# A nanobody against a DsbD domain protein

The target is a protein-disulfide reductase DsbD domain-containing protein from Steroidobacter.

Target sequence: MRLRNLLLATVATLISTTAVHANDADTAVKWQWRVEPSAVKPGEDAEIIFSAAIPEGFILYSSDFSAELGPRPAKFSYEARDDIEIKGPIAAVESKRKKDKVFGSEYSYFANRAEFRQKVRVLKSDTTLTGRIDGQTCQEKDGVCLLFKEPFSIRLN

Starting nanobody, numbered sequentially: QVQLVESGGGSVQAGGSLRLSCAASGSISSFYVVGWFRQAPGKEREGVAALITRSGRTYYANSVKGRFTVSLDNAKNTVYLQMNSLKPEDTALYYCAAAPERGNFGFEERDYGYWGQGTQVTVSA

Co-folded model of the target and the binder:
């Protein structure tokens, strides 16, 4: 199923280039998600918890700042649905704040691990929320930055 | 194809003012950001001020905040840098720079692909 598709996609392209994807895996943010409570009934509220493991030496820019210049905040986008209500904005849990040295604007970030929480109301049984996380990481020492788009699919009950 | 040409540099005594202009040969609103950098002798080029063309939002280096103002005149295809209360440490070659898209860093020159030739500002004690 998932393993088959991933294997087929990567094997078809990789055979021609041996150099590799180990460094890419070491630099990518690893996302996980869960729902609390895990047994949500229609009409009840729930919280989606997004967790990120951030590679050594990188930071992940948080969702709770606004800037039109420089590093991009994390943006959580959801496909529209009539069986799930998104309640309020995504919340960043204990992000760190820092002033940019050059233009003095504040930004928020995480090192090592990040947590974001989205409140929802579930309206029907057997519901799945899909969407995407867009964001930016940068390596603190070298200024190497990576943009990412992480799709998610989350069963709520 | 779009070219940037700076003007307005010169010599002034400390406490004085100068206004720099950056004229674009094409539509300046086609850029996402237009900014000013400067390079003092023996130092790396550094960001000074930037303006987001669509929103008008401005950004300033801490060393110039409150003294310098960046502005855009769309009708003249020109960005200005008004420099007040000038200090000897403001002495530098000033460059206009622009980018068609948001870069990853903001004030680092690698985010900007369009550059003028520079105009000299000299501030004497």

Every structure and binding effect here is a computer prediction, not a measurement.

## CDR3 and its CDR2 neighbours

What happens when the nanobody's CDR3 takes R102G, F105W and F107W?

The mutant is a large predicted loss against the incumbent, the best design so far, and has no reliable pose. Glycine cannot reproduce R102's hydrogen bonds to the backbone of target A67, G70 and P71. Tryptophan also adds bulk where F105 meets target G143 and C145, and F107 meets target L69 and F103. No swap can be blamed individually.

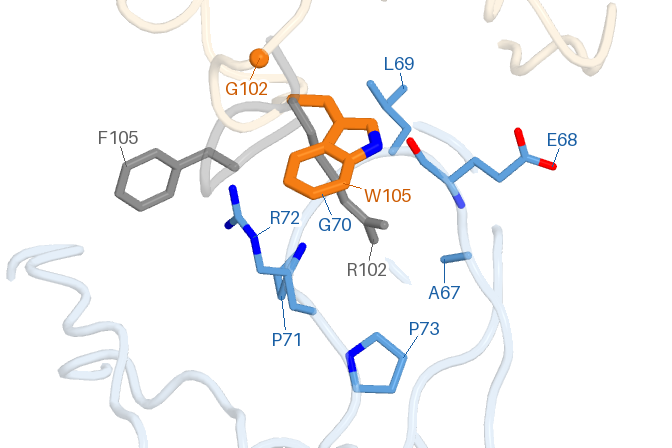
R102G and F105W are overlaid on the earlier pose near target A67–P73, with old side chains gray, new ones orange and target residues blue. Each close-up shows one of several predicted models, with close polar atoms joined by dashes; some don't hold up in repeat predictions, and the text doesn't count them.

How does Y112D, late in CDR3, fare?

It is predicted to diminish binding sharply, leaving placement uncertain. Y112 only grazes target L69, so contacts explain little; the ring may support CDR3's shape.

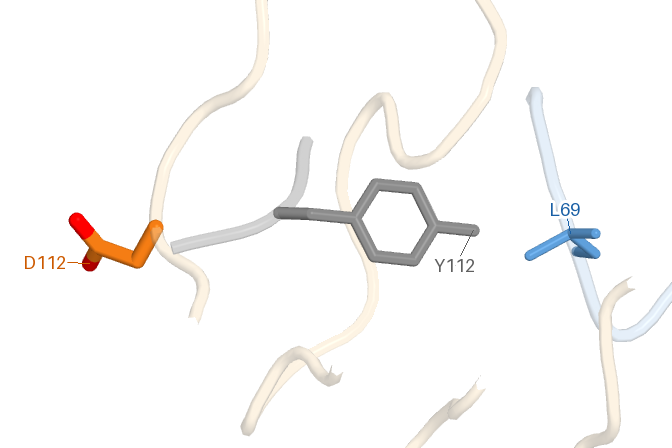
Y112D is overlaid on the earlier pose beside target L69.

What about Y59E in CDR2, with R102K and F107Q?

This mutant is far less likely to bind, by the model, and finds no dependable position. Y59 hydrogen-bonds to target E68's backbone and, like F107, covers target L69. Polar replacements plausibly suit that leucine poorly, though R102's backbone bonds are also at stake.

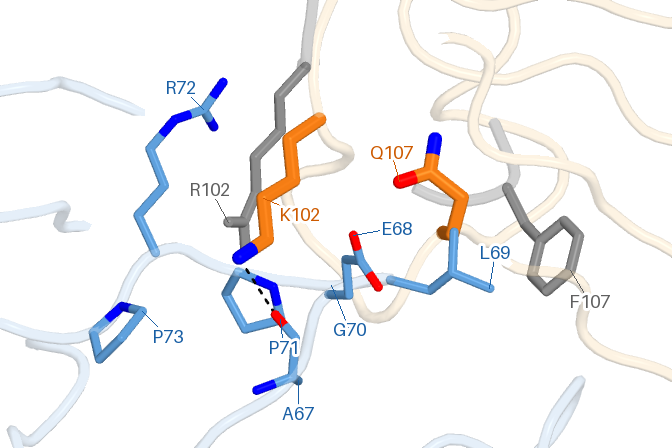
R102K and F107Q are shown with target A67–P73.

What does G106I do in CDR3?

It is predicted to be very harmful, and no convincing pose emerges. G106 lies lightly against target L69 and G70. Isoleucine, branched close to the backbone, may crowd this spot or restrict the loop.

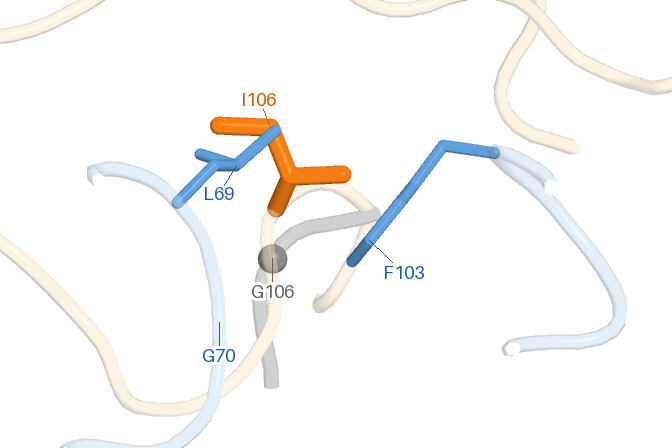
G106I is overlaid on the earlier pose near target L69, G70 and F103.

How do R57K in CDR2, F105M and F107R compare with the incumbent?

The mutant is expected to be a weaker binder. K57 only brushes target E68, which R57 rested against. M105 trades packing on target G143 and C145 for faint contact with G70 and P71, while R107 gives up target L69 and F103, skimming D100 and V102. Binder A50 picks up target F103, but framework N62 loses its hydrogen bonds. Looser packing probably contributes.

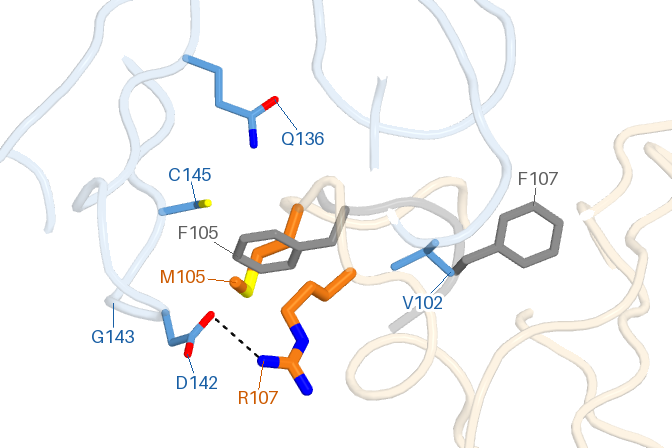
F107R and F105M appear with target V102, Q136, D142, G143 and C145, the old binder overlaid on the new pose.

Where do Y59R, F105T and R110H lead?

They bring a large predicted loss, with no trustworthy pose. Rings disappear from beside target L69 and C145, which may matter more than R110's marginal contact with target D142 and G143.

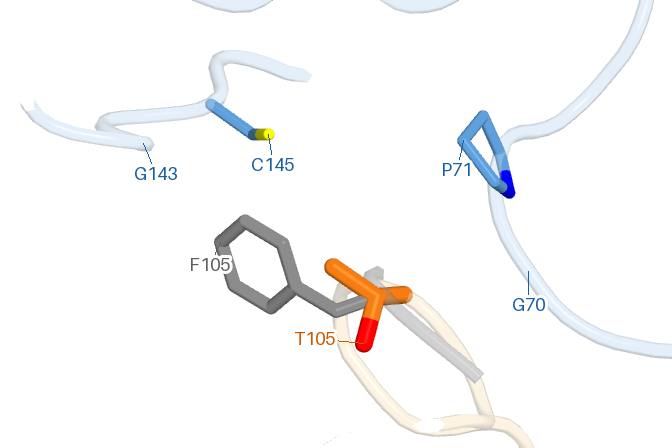
F105T is overlaid on the earlier pose near target G70, P71, G143 and C145.

And Y59K, G103Y and F107L?

Together they are predicted to diminish binding greatly, and the complex becomes uncertain. Both binder rings on target L69 are replaced, while tyrosine adds bulk where G103 skirts target G70 and R72. Either lost packing or crowding could be responsible.

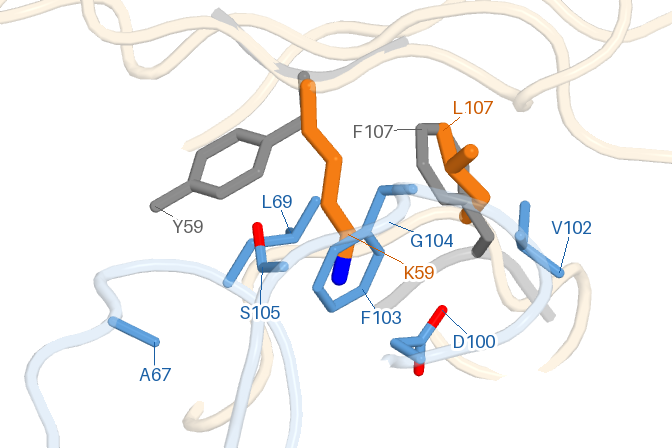
Y59K and F107L are overlaid on the earlier pose near target L69, D100, V102 and F103.

What follows from I52N in CDR2, with N104M and G106L?

The model rates this mutant much less likely to bind and cannot place it reliably. Polar asparagine replaces I52 against target E68 and L69, methionine cannot reproduce N104's hydrogen bond to target R72, and leucine enlarges position 106. Their effects cannot be separated.

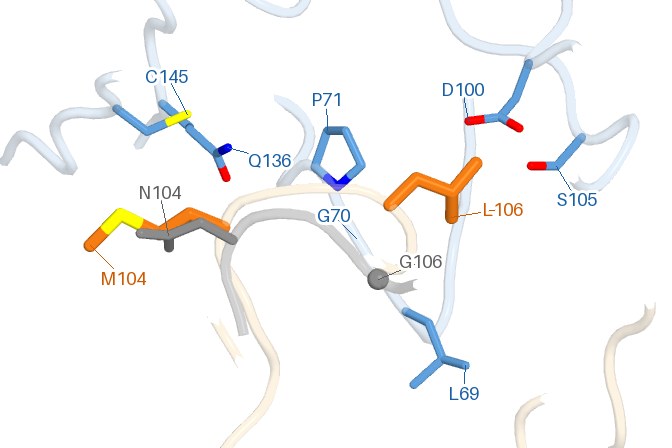
N104M and G106L are shown with target L69–P71, Q136 and C145.

## The target's A67–R72 loop

What does R102K do alone?

It is predicted to be very harmful, with no credible pose. Lysine keeps the positive charge but lacks arginine's flat guanidinium group, which can hydrogen-bond to target A67, G70 and P71 at once. Geometry therefore seems essential, and this swap could suffice to explain the earlier mutant containing it.

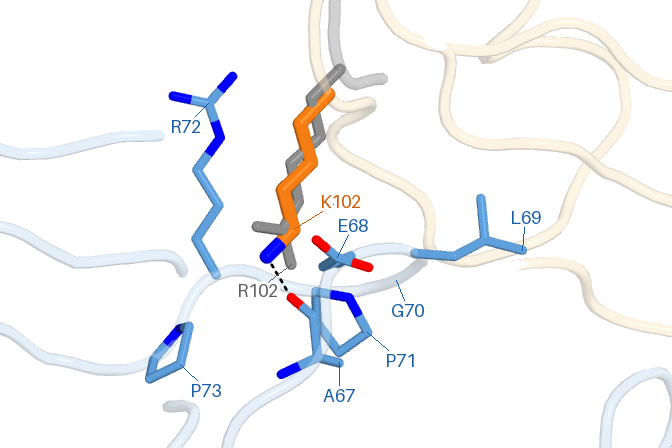
R102K is shown with target A67–P73.

How does Y32T in CDR1 turn out?

A much weaker binder is expected, its position unresolved. Y32 lies against target E68 and hydrogen-bonds to its backbone. Threonine retains a hydroxyl but is probably too short for either job.

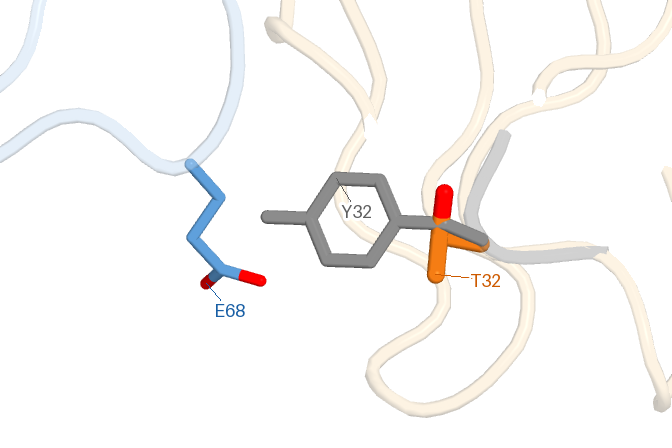
Y32T is overlaid on the earlier pose beside target E68.

## Around target L69 and C145

What comes of pairing Y59V with F105Y?

The pair is predicted to be harmless, with no clear gain. V59 loses the hydrogen bond to target E68 but packs against target L69 and F103. Y105 hydrogen-bonds to the backbone of target G143 and C145, and framework K65 to that of target F103. These may offset the lost bond. The incumbent stays.

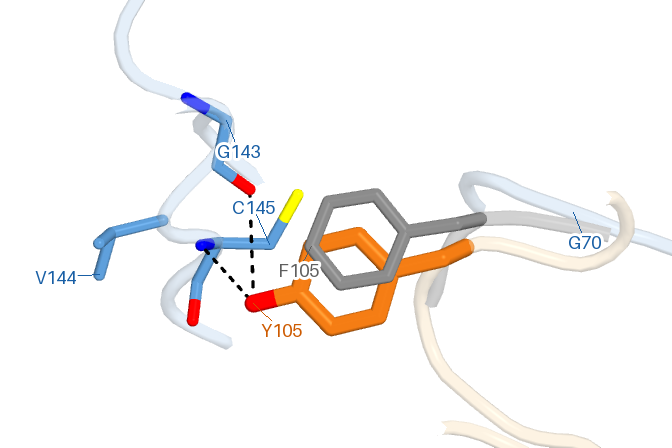
F105Y is shown with target G70 and G143–C145.

How do the CDR3 swaps A99N, R110K and Y112F fare?

They amount to a predicted loss. Position 99 has no lasting target contact either way, K110 grazes target D142 but no longer G143, and F112 loses tyrosine's slight touch on target L69. Such small changes do not readily explain the result.

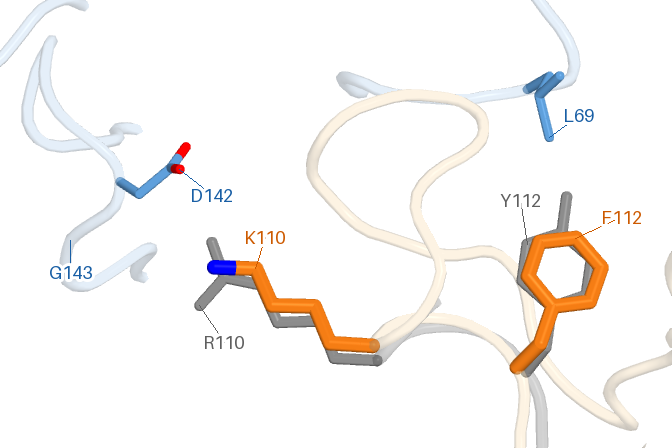
R110K and Y112F are shown with target L69, D142 and G143.

What about Y32H, Y59K and N104D?

Binding is predicted to diminish steeply, and no pose is convincing. Both tyrosines that hydrogen-bond to target E68's backbone are gone. Aspartate might suit nearby target R72, but any benefit is hidden in this combination.

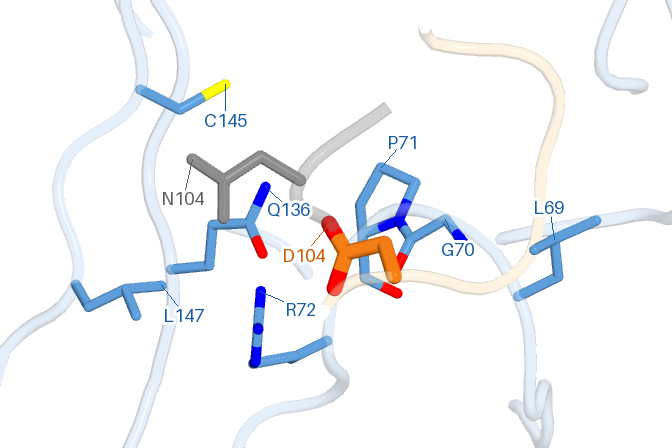
N104D is overlaid on the earlier pose near target R72, Q136 and C145.

## CDR3 and the target's Q136–C145 stretch

What happens with F105R and G106M?

This mutant is a predicted gain and becomes the incumbent. R105 keeps phenylalanine's contact with target C145, adds packing on C138 and D142, and hydrogen-bonds to the backbone of target Q139 and G143. Arginine's long stem and polar tip plausibly suit this mixed surface. M106, unbranched unlike isoleucine, settles against target L69 and F103. Binder Y59, K65 and G103 also gain hydrogen bonds, and neither swap earns sole credit.

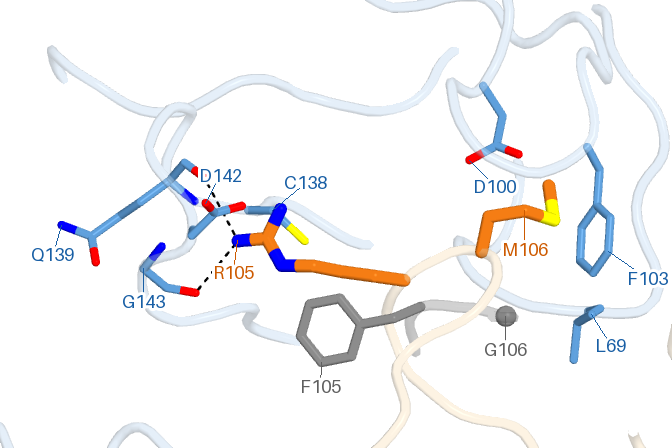
F105R and G106M are shown with target L69, F103, C138, Q139, D142 and G143.

What does adding N104G do?

It is predicted to boost binding and is carried forward. Glycine surrenders the hydrogen bond to target R72 and the packing on C145, but keeps its backbone bond to target Q136. Binder A50 gains target L69 and F103, and F107 gains target G70, although Y59 and K65 lose their new bonds. Glycine's flexibility may let CDR3 sit better.

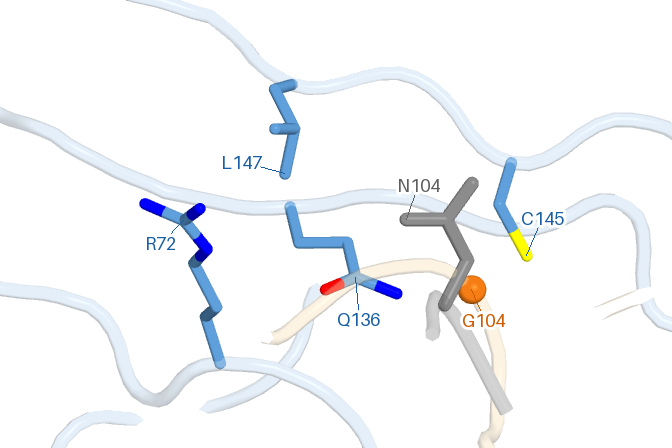
N104G is shown with target R72, Q136, C145 and L147.

How does R105K compare with this incumbent?

It is expected to be a far weaker binder, so arginine stays. Lysine touches target C145 and hydrogen-bonds to G143's backbone, but loses target C138 and Q139. Binder A50 and Y59 also leave target F103 as neighbouring contacts rearrange. Charge alone seems insufficient here.

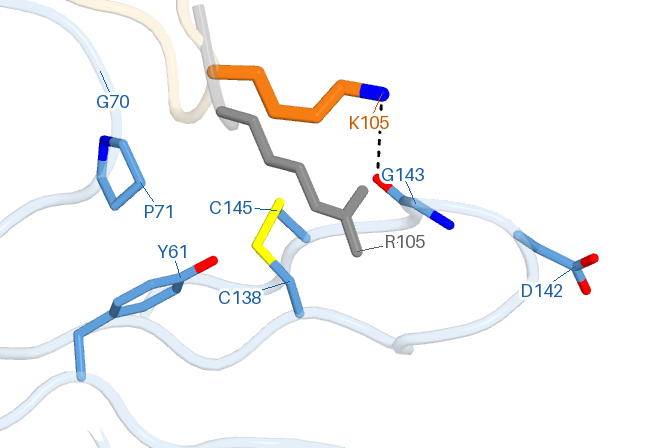
R105K is shown with target C138, D142, G143 and C145.

What is the effect of A99E, M106G and R110K?

The combination is predicted to be helpful and becomes the incumbent. K110 hydrogen-bonds to the backbone of target D142 and G143, where R110 reached only D142. E99 makes no lasting target contact. Restoring G106 gives up methionine's packing, by now on target G70, and F107 leaves target L69–P71. Methionine is evidently dispensable here, but credit remains uncertain, especially as R110K also appeared in a predicted loss.

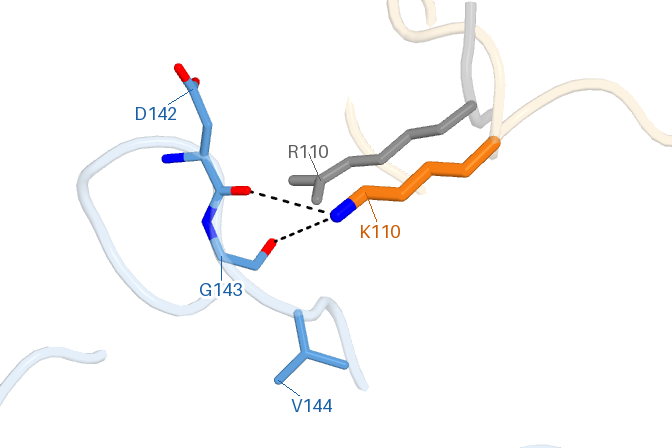
R110K is shown with target D142–V144.

## What the target wants

The best design carries A99E, N104G, F105R and R110K. It is expected to be a far stronger binder than the start, and its interface is modelled with confidence.

Final nanobody: QVQLVESGGGSVQAGGSLRLSCAASGSISSFYVVGWFRQAPGKEREGVAALITRSGRTYYANSVKGRFTVSLDNAKNTVYLQMNSLKPEDTALYYCAAEPERGGRGFEEKDYGYWGQGTQVTVSA

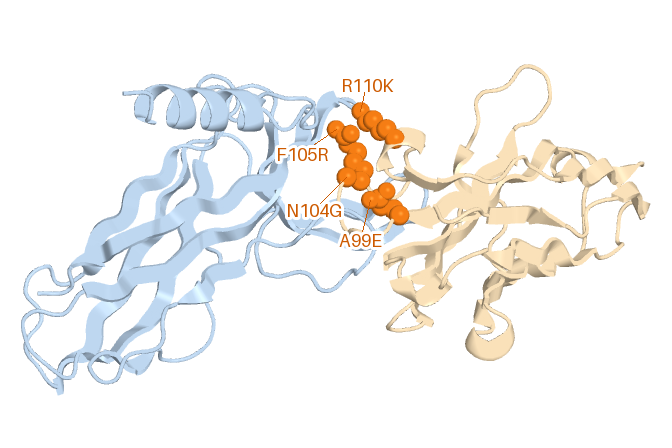
The final complex shows the target in pale blue and the binder in pale orange, with side chains changed from the start as orange spheres.

The predictions favor hydrogen bonds to the target's backbone. Binder R102 serves target A67, G70 and P71, while R105 serves Q139 and G143, with K110 bonding nearby. Target E68 is held by binder Y32, S55, Y59 and a salt bridge from R57; binder E101 pairs with target R72.

They also favor nonpolar cover for target L69 and F103, supplied by binder A50, I52, Y59 and F107. Valine at 59 is tolerated alongside F105Y. Glycine suits binder position 104 and is sufficient at 106.

The clearest swaps to avoid, by the model, are lysine at 102 or 105, threonine at 32, isoleucine at 106 and aspartate at 112. Charged residues at 59 also look unfavorable, although they appear only alongside other swaps.